# Antibody variants against a LAGLIDADG homing endonuclease protein

The target is a homing endonuclease LAGLIDADG domain-containing protein from Candidatus Pacearchaeota.

Target sequence: MKLKPSAKMKRRYLLIRGGKKDIENAILDYIGILGWANSSPYFVGQKGKEWILAVNRKELDRVKASFAVYPEKIEVIKVSGTLRGIK

Starting antibody Fv, numbered sequentially along each chain: VH: QVQLVQSGAEVKKPGASVKVSCKASGYTYGVNLINWVRQATGQGLEWMGWMNMRYGRAGYAQKFQGRVTMTRNTSISTAYMELSSLRSEDTAVYYCARLQPSFDSGGGDYLGVWGQGTTVTVSS VL: QSVLTQPPSVSAAPGQKVTISCSGSSSNIGKGSVYWYQQLPGTAPKLLIYSNNQRPSGIPDRFSGSKSGTSATLGITGLQTGDEADYYCGTGDADVTLAHVFGGGTKLTVL

The two are predicted to dock like this:
Amino acid sequence: MKLKPSAKMKRRYLLIRGGKKDIENAILDYIGILGWANSSPYFVGQKGKEWILAVNRKELDRVKASFAVYPEKIEVIKVSGTLRGIK
Amino acid sequence: QVQLVQSGAEVKKPGASVKVSCKASGYTYGVNLINWVRQATGQGLEWMGWMNMRYGRAGYAQKFQGRVTMTRNTSISTAYMELSSLRSEDTAVYYCARLQPSFDSGGGDYLGVWGQGTTVTVSS
Amino acid sequence: QSVLTQPPSVSAAPGQKVTISCSGSSSNIGKGSVYWYQQLPGTAPKLLIYSNNQRPSGIPDRFSGSKSGTSATLGITGLQTGDEADYYCGTGDADVTLAHVFGGGTKLTVL
């Protein structure tokens, strides 16, 4: 019998229109180095002109807030719990 | 360590505008969000919007879209909220509050430091 | 009305315990952290609880918070007459970035 895992998938995938450096700077400016570590952002790849970014699910709201306040436009097109959902 | 000191009480006529100031003293750091919340007499708290002191970007509650403008002057560490086309229903105490970071993973940020409030009375 | 529902009033005698409930939805309390504010008459709101159950420095441990599902509770033990105030719950909104929503407030009377 296979038991349900005690921990769920802890990542969310964001499809983002914006510069890669702008995305990184927005997150660092808003939550700092410690918050970067907690959010564990990782660029999975690109879909056309958009970046696919994986982040810790618990920090999703803080990451989205960082984009909202940043002076360059960073647009979250889609959020999904799976990479398949981003495609 | 941050303190927020607001401008004094205002009396306005319907149709006028009011601009309330909120001066931050003490250490300010990085991305600093000032929120505005109002409270009519005998009523609850009503969130109006946020403004980022560093970048000047603002976001407004839908109810106030088109009537509110939130700005700042970074050289004097002061945030402003301007509400136009005032009506008697806008009579309230207006608070500024600073968003405080939570350092716990998954913890939300919170409105931890509040100004003393600015009473705005709209009467004809 | 308010997005978060609180009882309009509660009361108890000095020394007693009260709880104040705060009911929301999956799009606010269910996904976010709950904060509690005390507002003494004629004063600005004062933070009592953040991150569901954390007390800032200077808040005595007779104030406590908890969250379960889409509901949250503020507990106050050893009631004092100085605790007479309005109490508000608040949280973020999962659908509107950086937005805050509040309960309608609960007036606590110490009899």
């Amino acid at each position: 019998m296979k038991l349900k895992p005690s921990a769920k998938m802890k990542r969310r995938y964001l499809l983002i229109r914006g510069g890669k450096k702008d995305i990184e700077n927005a997150i660092l400016d808003y939550i700092g180095i410690l918050g970067w570590a907690n959010s564990s952002p990782y660029f999975v790849g690109q879909k056309g002109k958009e970046w696919i970014l994986a982040v810790n699910r618990k920090e999703l709201d803080r990451v989205k807030a960082s984009f909202a306040v940043y002076p360059e436009k960073i647009e979250v097109i889609k959020v999904s719990g799976t990479l398949r959902g981003i495609k | 360590q941050v303190q927020l000191v607001q401008s004094g009480a205002e009396v306005k006529k319907p149709g006028a505008s009011v601009k309330v100031s909120c001066k931050a003293s003490g250490y300010t750091y990085g991305v600093n969000l000032i929120n505005w919340v109002r409270q009519a007499t005998g009523q609850g708290l009503e969130w109006m919007g946020w403004m980022n002191m560093r970048y000047g970007r603002a976001g407004y509650a839908q109810k106030f879209q088109g009537r509110v403008t939130m700005t700042r002057n970074t050289s004097i560490s002061t945030a402003y909220m301007e509400l136009s086309s005032l009506r008697s229903e806008d009579t309230a105490v207006y608070y500024c509050a600073r968003l405080q970071p939570s350092f716990d993973s998954g913890g939300g940020d919170y409105l931890g430091v509040w100004g003393q409030g600015t009473t705005v009375t709209v009467s004809s | 009305q308010s997005v978060l529902t609180q009882p309009p009033s509660v009361s108890a005698a000095p020394g007693q315990k009260v709880t104040i409930s705060c009911s929301g939805s999956s799009s606010n309390i269910g996904k976010g952290s709950v904060y509690w504010y005390q507002q003494l008459p004629g004063t600005a709101p004062k933070l009592l609880i953040y991150s569901n159950n954390q007390r800032p420095s200077g808040i005595p441990d007779r104030f406590s918070g908890s969250k379960s599902g889409t509901s949250a509770t503020l507990g106050i033990t050893g009631l004092q007459t100085g605790d007479e105030a309005d109490y508000y719950c608040g949280t973020g909104d999962a659908d509107v970035t950086l937005a805050h929503v509040f309960g309608g407030g609960t007036k606590l009377t110490v009899l």

All structures and effects on binding described here are computed predictions, not measurements.

## Design 1: heavy-chain V31→R, light-chain L98→N

Heavy-chain V31→R with light-chain L98→N is strongly disfavored by the calculation, so the starting antibody remains the current lead. In that antibody, V31 in CDR-H1 rests against target Y30, and L98 in CDR-L3 against target A65. The variant cannot be placed reliably, leaving its contacts unknown. Charged and polar groups are costly to remove from water and probably suit these nonpolar contacts poorly, though either mutation could account for the loss.

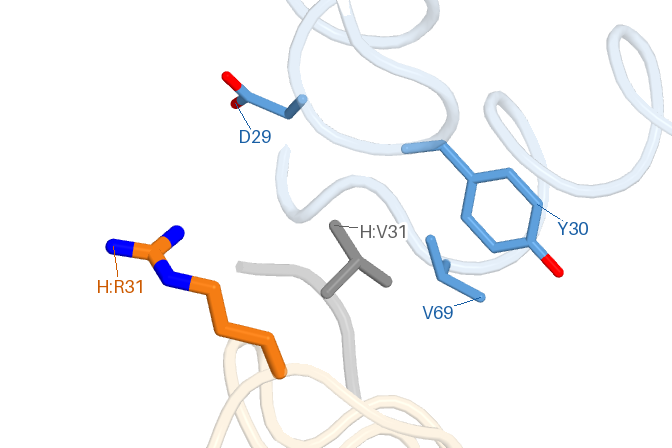
Heavy-chain V31→R overlaid on the earlier pose, with the old side chain gray, the new one orange, and target D29, Y30 and V69 blue. Here and below, any dashes link polar atoms that lie close in one sampled model; the text goes by what most predictions agree on, which may be fewer bonds.

## Design 2: heavy-chain L33→Q and N52→D

Together, heavy-chain L33→Q and N52→D are predicted to weaken binding and are not kept. L33 in CDR-H1 touches target Y30 and V69, while N52 in CDR-H2 also meets V69. No dependable structure emerges for the variant. Placing an extra amide and a negative charge around a hydrophobic valine is a plausible source of the penalty.

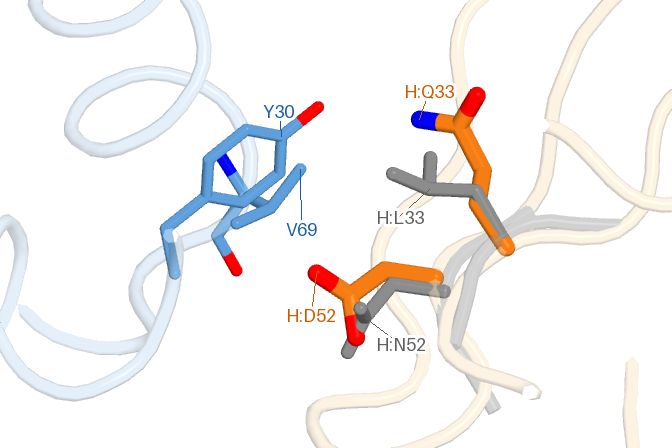
Heavy-chain L33→Q and N52→D on the earlier pose, beside target Y30 and V69.

## Design 3: heavy-chain W50→I and G107→Y

The design carrying heavy-chain W50→I and G107→Y underperforms badly in silico and is dropped. In the current lead, W50 in CDR-H2 covers target A68 and V69, and G107 in CDR-H3 hydrogen-bonds through its backbone to target R62. The new binding mode is uncertain. Isoleucine offers less surface than tryptophan, and tyrosine may prevent a loop shape that glycine allows.

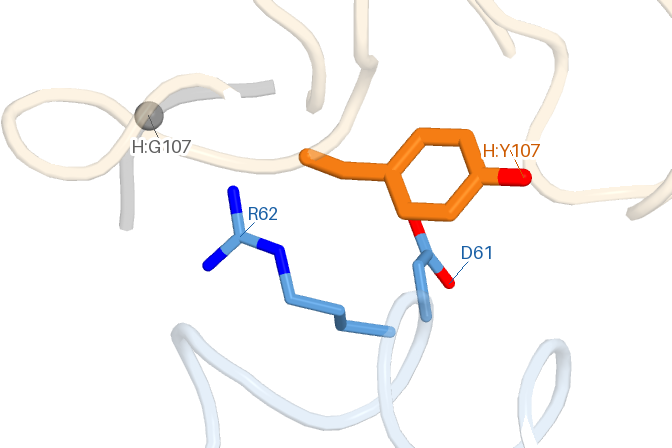
Heavy-chain G107→Y on the earlier pose, near target D61 and R62.

## Design 4: heavy-chain S105→N

With heavy-chain S105→N, predicted binding is essentially unchanged, and the current lead stands. This CDR-H3 serine only grazes target N38, N56 and E59, and asparagine finds no lasting partner. Exchanging small polar residues at the rim of the interface appears to matter little here.

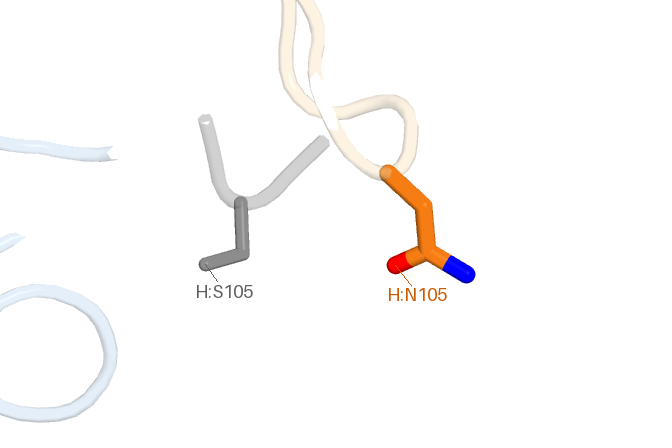
Heavy-chain S105→N, with the old binder laid onto the new pose and no target residue close enough to draw.

## Design 5: heavy-chain G107→Q, light-chain T97→H

Combining heavy-chain G107→Q with light-chain T97→H sharply reduces predicted binding, so neither is retained. The glycine backbone bonds to target R62, and T97 in CDR-L3 sits against target A65. The variant's contacts cannot be assigned with confidence. Histidine may crowd the target helix, or glutamine may distort CDR-H3. Both replacements of G107 so far come with a second mutation, so the glycine's own importance is unproven.

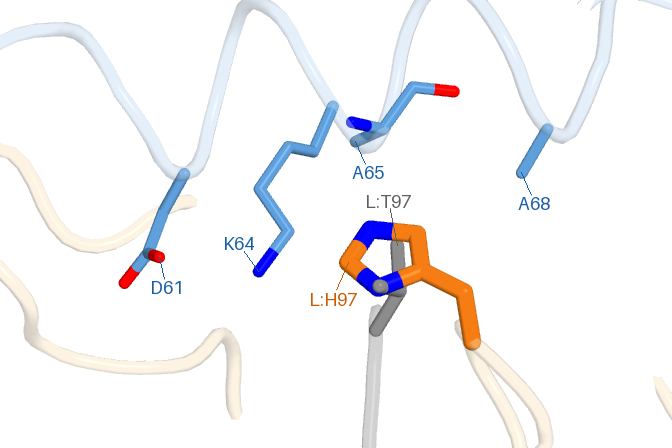
Light-chain T97→H with target D61, K64, A65 and A68.

## Design 6: heavy-chain R57→K and P101→L

Heavy-chain R57→K with P101→L is strongly favored by the calculation and becomes the current lead. In CDR-H2, lysine preserves arginine's contact with target V69 and its hydrogen bond to the Y70 backbone, and adds one to the A68 backbone. In CDR-H3, proline has no stable contact, whereas leucine nestles against target Y30, I31 and R62.

The surroundings adjust too. Heavy-chain N52 trades packing against target V69 for a hydrogen bond to its backbone, and heavy-chain F103 reaches target G35. The heavy-chain backbone bond to target R62 shifts from G107 to G108, while that from G106 to target E59 disappears. Covering a hydrophobic patch and bonding to the target backbone could both help, but their shares cannot be separated.

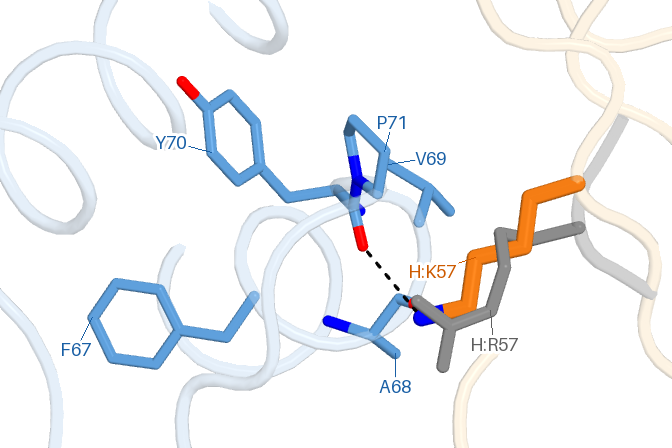
Heavy-chain R57→K alongside target A68, V69 and Y70.

## Design 7: heavy-chain L101→M

Heavy-chain L101→M leaves predicted binding about the same, and leucine stays. Methionine touches the same target residues, Y30, I31 and R62, although light-chain L98 loses contact with target Y30 and V69. The patch seems to accept either of these similarly sized hydrophobic side chains.

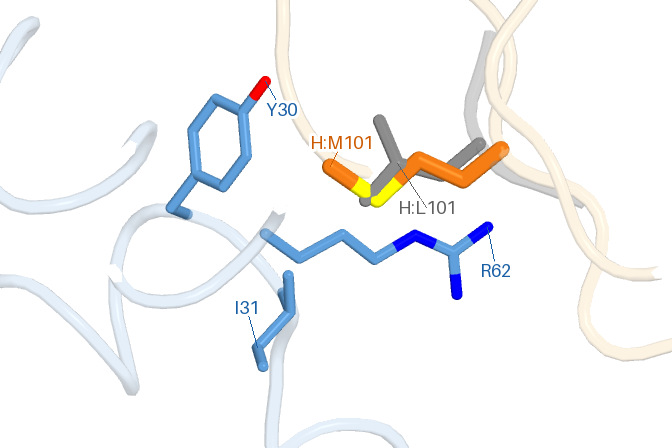
Heavy-chain L101→M with target Y30, I31 and R62.

## Design 8: heavy-chain K57→N and L101→Y

The pairing of heavy-chain K57→N and L101→Y underperforms the current lead in silico and is set aside. Asparagine bonds to the backbone of target V69 in place of A68 and Y70. Tyrosine touches target I31 and bonds to its backbone, but gives up leucine's contacts with Y30 and R62. Target R62 also loses its bond to heavy-chain G108 and its packing with heavy-chain D109, which gains a hydrogen bond to target Y30. The new polar contacts apparently do not repay what is lost.

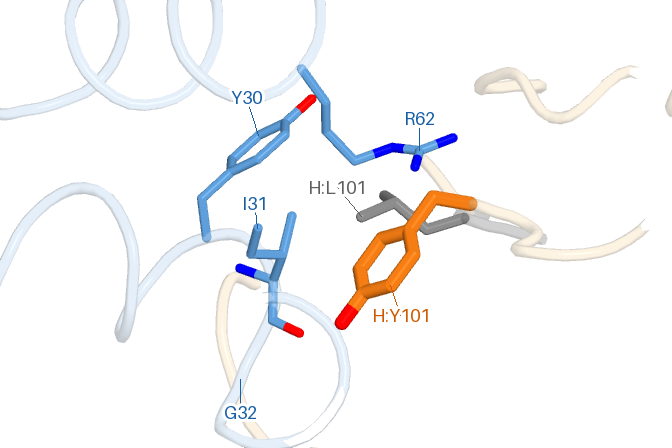
Heavy-chain L101→Y among target Y30, I31, G32 and R62.

## Design 9: heavy-chain L99→I

The calculation is indifferent to heavy-chain L99→I, so the current lead keeps leucine. Either isomer at this CDR-H3 position only brushes target Y30, which may explain why the branching matters little. Heavy-chain D109 gains a hydrogen bond to that tyrosine without evident benefit.

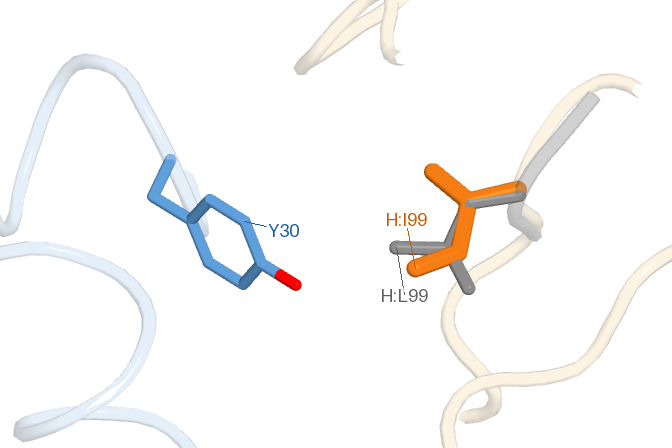
Heavy-chain L99→I next to target Y30.

## Design 10: heavy-chain W50→M, light-chain L98→F

Heavy-chain W50→M plus light-chain L98→F is predicted to weaken binding severely and is discarded. In the current lead both residues meet target V69, and L98 also touches target Y30 and A65. The variant has no trustworthy placement. Shrinking one side chain and enlarging the other may spoil their shared fit, even though both remain hydrophobic.

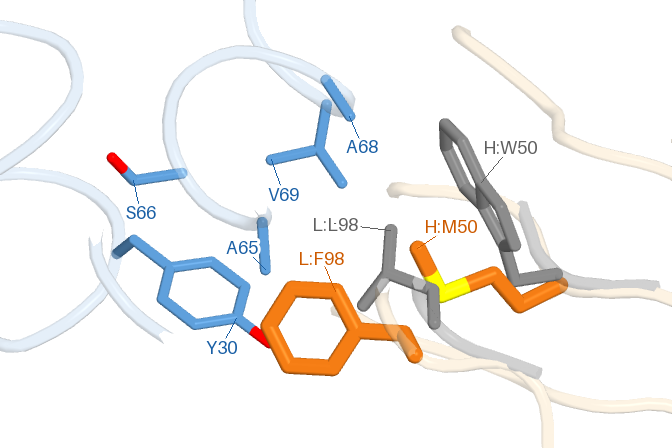
Light-chain L98→F and heavy-chain W50→M on the earlier pose, with target Y30, A65, A68 and V69.

## Design 11: heavy-chain R54→K

After heavy-chain R54→K, predicted binding is effectively unchanged, and arginine is retained. Both side chains form a salt bridge from CDR-H2 to target D29, suggesting that either positive group can serve here.

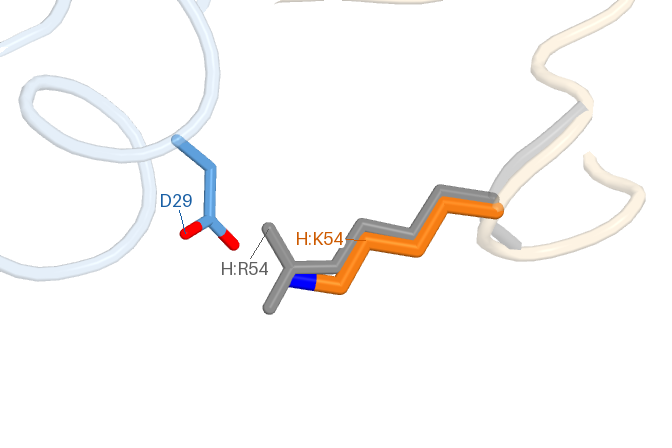
Heavy-chain R54→K beside target D29.

## Design 12: heavy-chain V31→I and L101→V

The calculation heavily disfavors heavy-chain V31→I with L101→V, and the current lead holds. The contacts do not explain so large a drop: the new isoleucine still meets target Y30, and the new valine still meets target Y30, I31 and R62. Heavy-chain L99 and F103 even gain contact with target Y30 and I31, respectively, while heavy-chain D109 exchanges packing against target R62 for a hydrogen bond to Y30. Touching the same residues need not mean fitting them equally well.

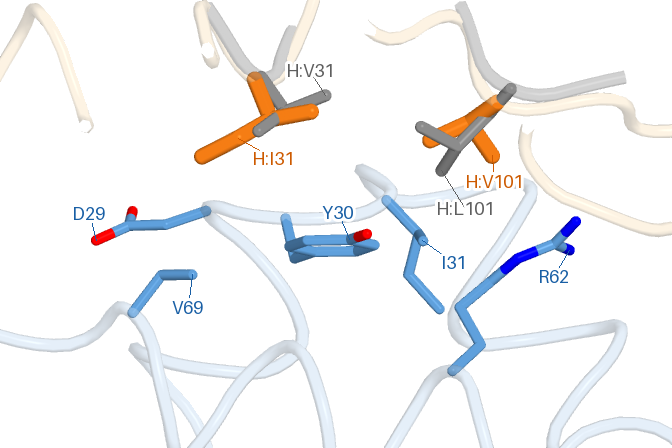
Heavy-chain L101→V and V31→I with target Y30, I31 and R62.

## Design 13: heavy-chain V31→N

Predicted binding is reduced by heavy-chain V31→N alone, so valine stays. Asparagine maintains contact with target Y30 and adds a hydrogen bond to its backbone. However, heavy-chain N52 loses its bond to target V69, heavy-chain D109 its packing against target R62, and light-chain L98 its contact with target Y30. One added hydrogen bond seems a poor trade for disturbing the surrounding interface.

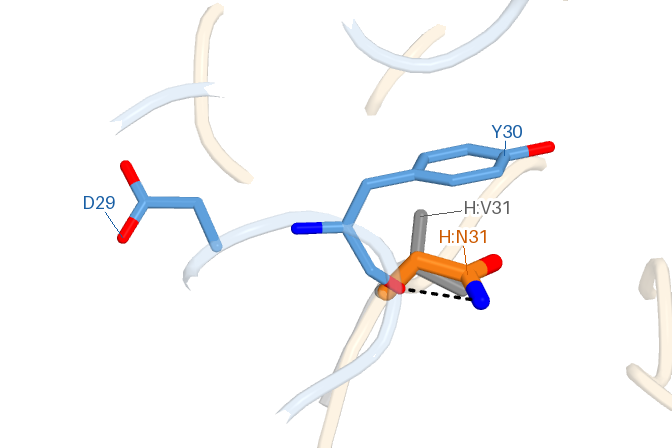
Heavy-chain V31→N near target D29 and Y30.

## Design 14: heavy-chain V31→W and K57→M

With heavy-chain V31→W and K57→M, the antibody underperforms by a wide margin in silico, and neither mutation is carried forward. The new complex is too uncertain to interpret. Tryptophan may be too bulky for valine's place beside target Y30, and methionine's side chain cannot donate lysine's hydrogen bonds to the backbone of target A68 and Y70.

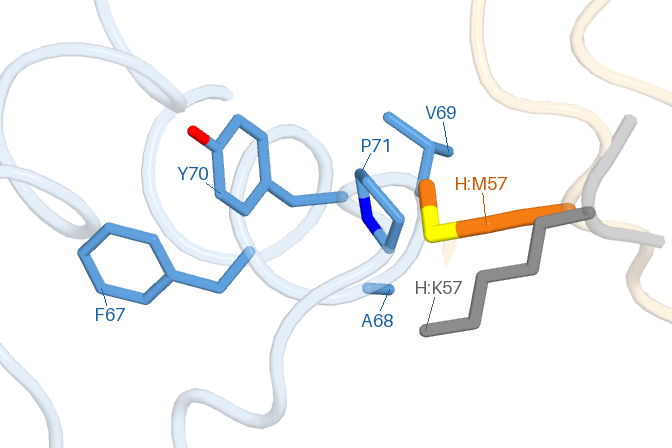
Heavy-chain K57→M on the earlier pose, alongside target A68, V69 and Y70.

## Design 15: light-chain K31→R

Light-chain K31→R is predicted to strengthen binding and joins the current lead. The CDR-L1 lysine has no persistent partner, whereas arginine forms a salt bridge with target D61. Since the charge is the same, arginine's longer reach and broader hydrogen-bonding group probably make the difference. The gain belongs to this single mutation and comes despite heavy-chain F103 losing contact with target G35.

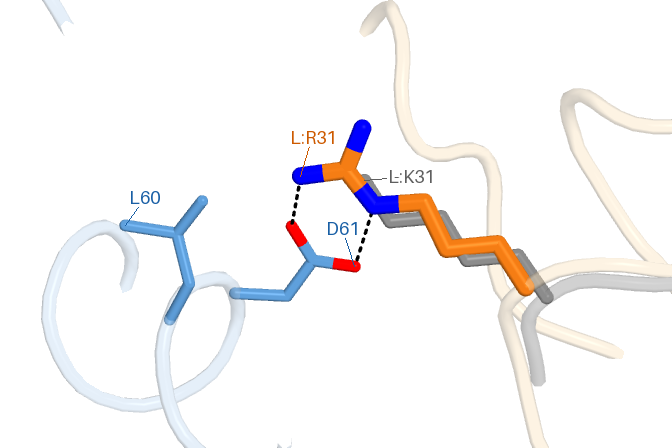
Light-chain K31→R with target L60 and D61.

## Design 16: light-chain G32→F and T97→I

Adding light-chain G32→F and T97→I improves predicted binding, making this design the current lead. Glycine in CDR-L1 makes no regular contact, but phenylalanine lies against target D61. Isoleucine keeps threonine's contact with target A65 while presenting a wholly nonpolar side chain. Either or both may help by burying more surface.

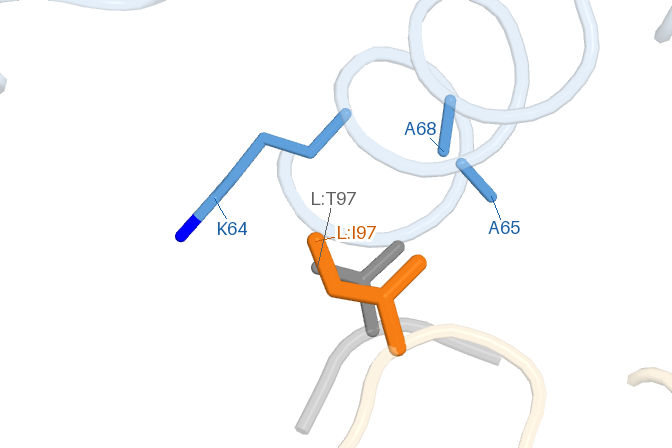
Light-chain T97→I beside target K64, A65 and A68.

## Design 17: heavy-chain L33→F and L101→P

Heavy-chain L33→F with L101→P greatly reduces predicted binding, and both are rejected. In the current lead, L33 touches target V69, and L101 covers target Y30, I31 and R62. No reliable arrangement is found for the variant. Restoring proline probably forfeits leucine's contacts, and phenylalanine may crowd target V69.

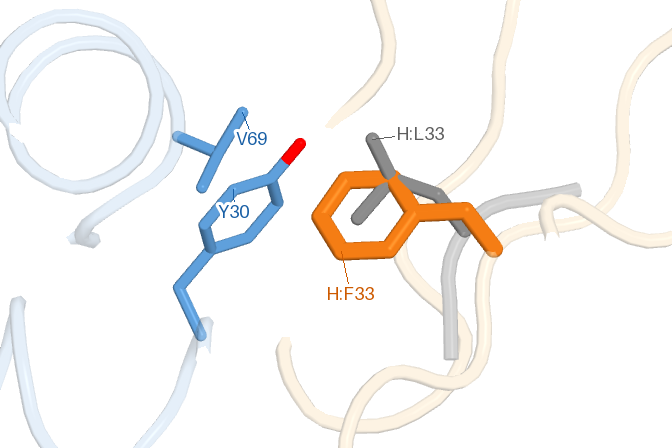
Heavy-chain L33→F on the earlier pose, near target Y30 and V69.

## The resulting antibody

Design 16 is the best overall and far outperforms the start in silico. It carries heavy-chain R57→K and P101→L, with light-chain K31→R, G32→F and T97→I.

Final sequence: VH: QVQLVQSGAEVKKPGASVKVSCKASGYTYGVNLINWVRQATGQGLEWMGWMNMRYGKAGYAQKFQGRVTMTRNTSISTAYMELSSLRSEDTAVYYCARLQLSFDSGGGDYLGVWGQGTTVTVSS VL: QSVLTQPPSVSAAPGQKVTISCSGSSSNIGRFSVYWYQQLPGTAPKLLIYSNNQRPSGIPDRFSGSKSGTSATLGITGLQTGDEADYYCGTGDADVILAHVFGGGTKLTVL

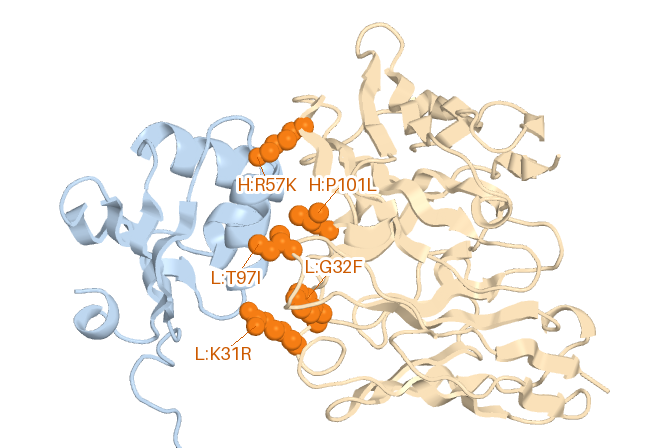
The final complex, with the target pale blue, the antibody pale orange, and side chains that differ from the start as orange spheres.

## What this target wants from a binder

The predictions favor closely fitted nonpolar side chains over target Y30, I31, A65 and V69. Heavy-chain V31, L33, W50 and L101 provide these, along with light-chain I97 and L98. Methionine serves about as well as leucine at heavy-chain 101.

Around that patch, the favored design matches the target's polar groups. Target D29 takes a hydrogen bond from heavy-chain Y55 and a salt bridge from arginine or lysine at heavy-chain 54. Heavy-chain N52 and K57 bond to the target backbone from A68 to Y70. Target R62 pairs with heavy-chain D109 and the CDR-H3 backbone. Target D61 is better served by arginine than lysine at light-chain 31, and light-chain F32 rests alongside.

The calculations argue against polar replacements in the hydrophobic patch, reshaping side chains that already fit there, and replacing heavy-chain G107. Most of these warnings rest on paired mutations, so they apply more firmly to the combinations than to any one position. Every favored design gives a previously unengaged position a target contact while preserving the central packing.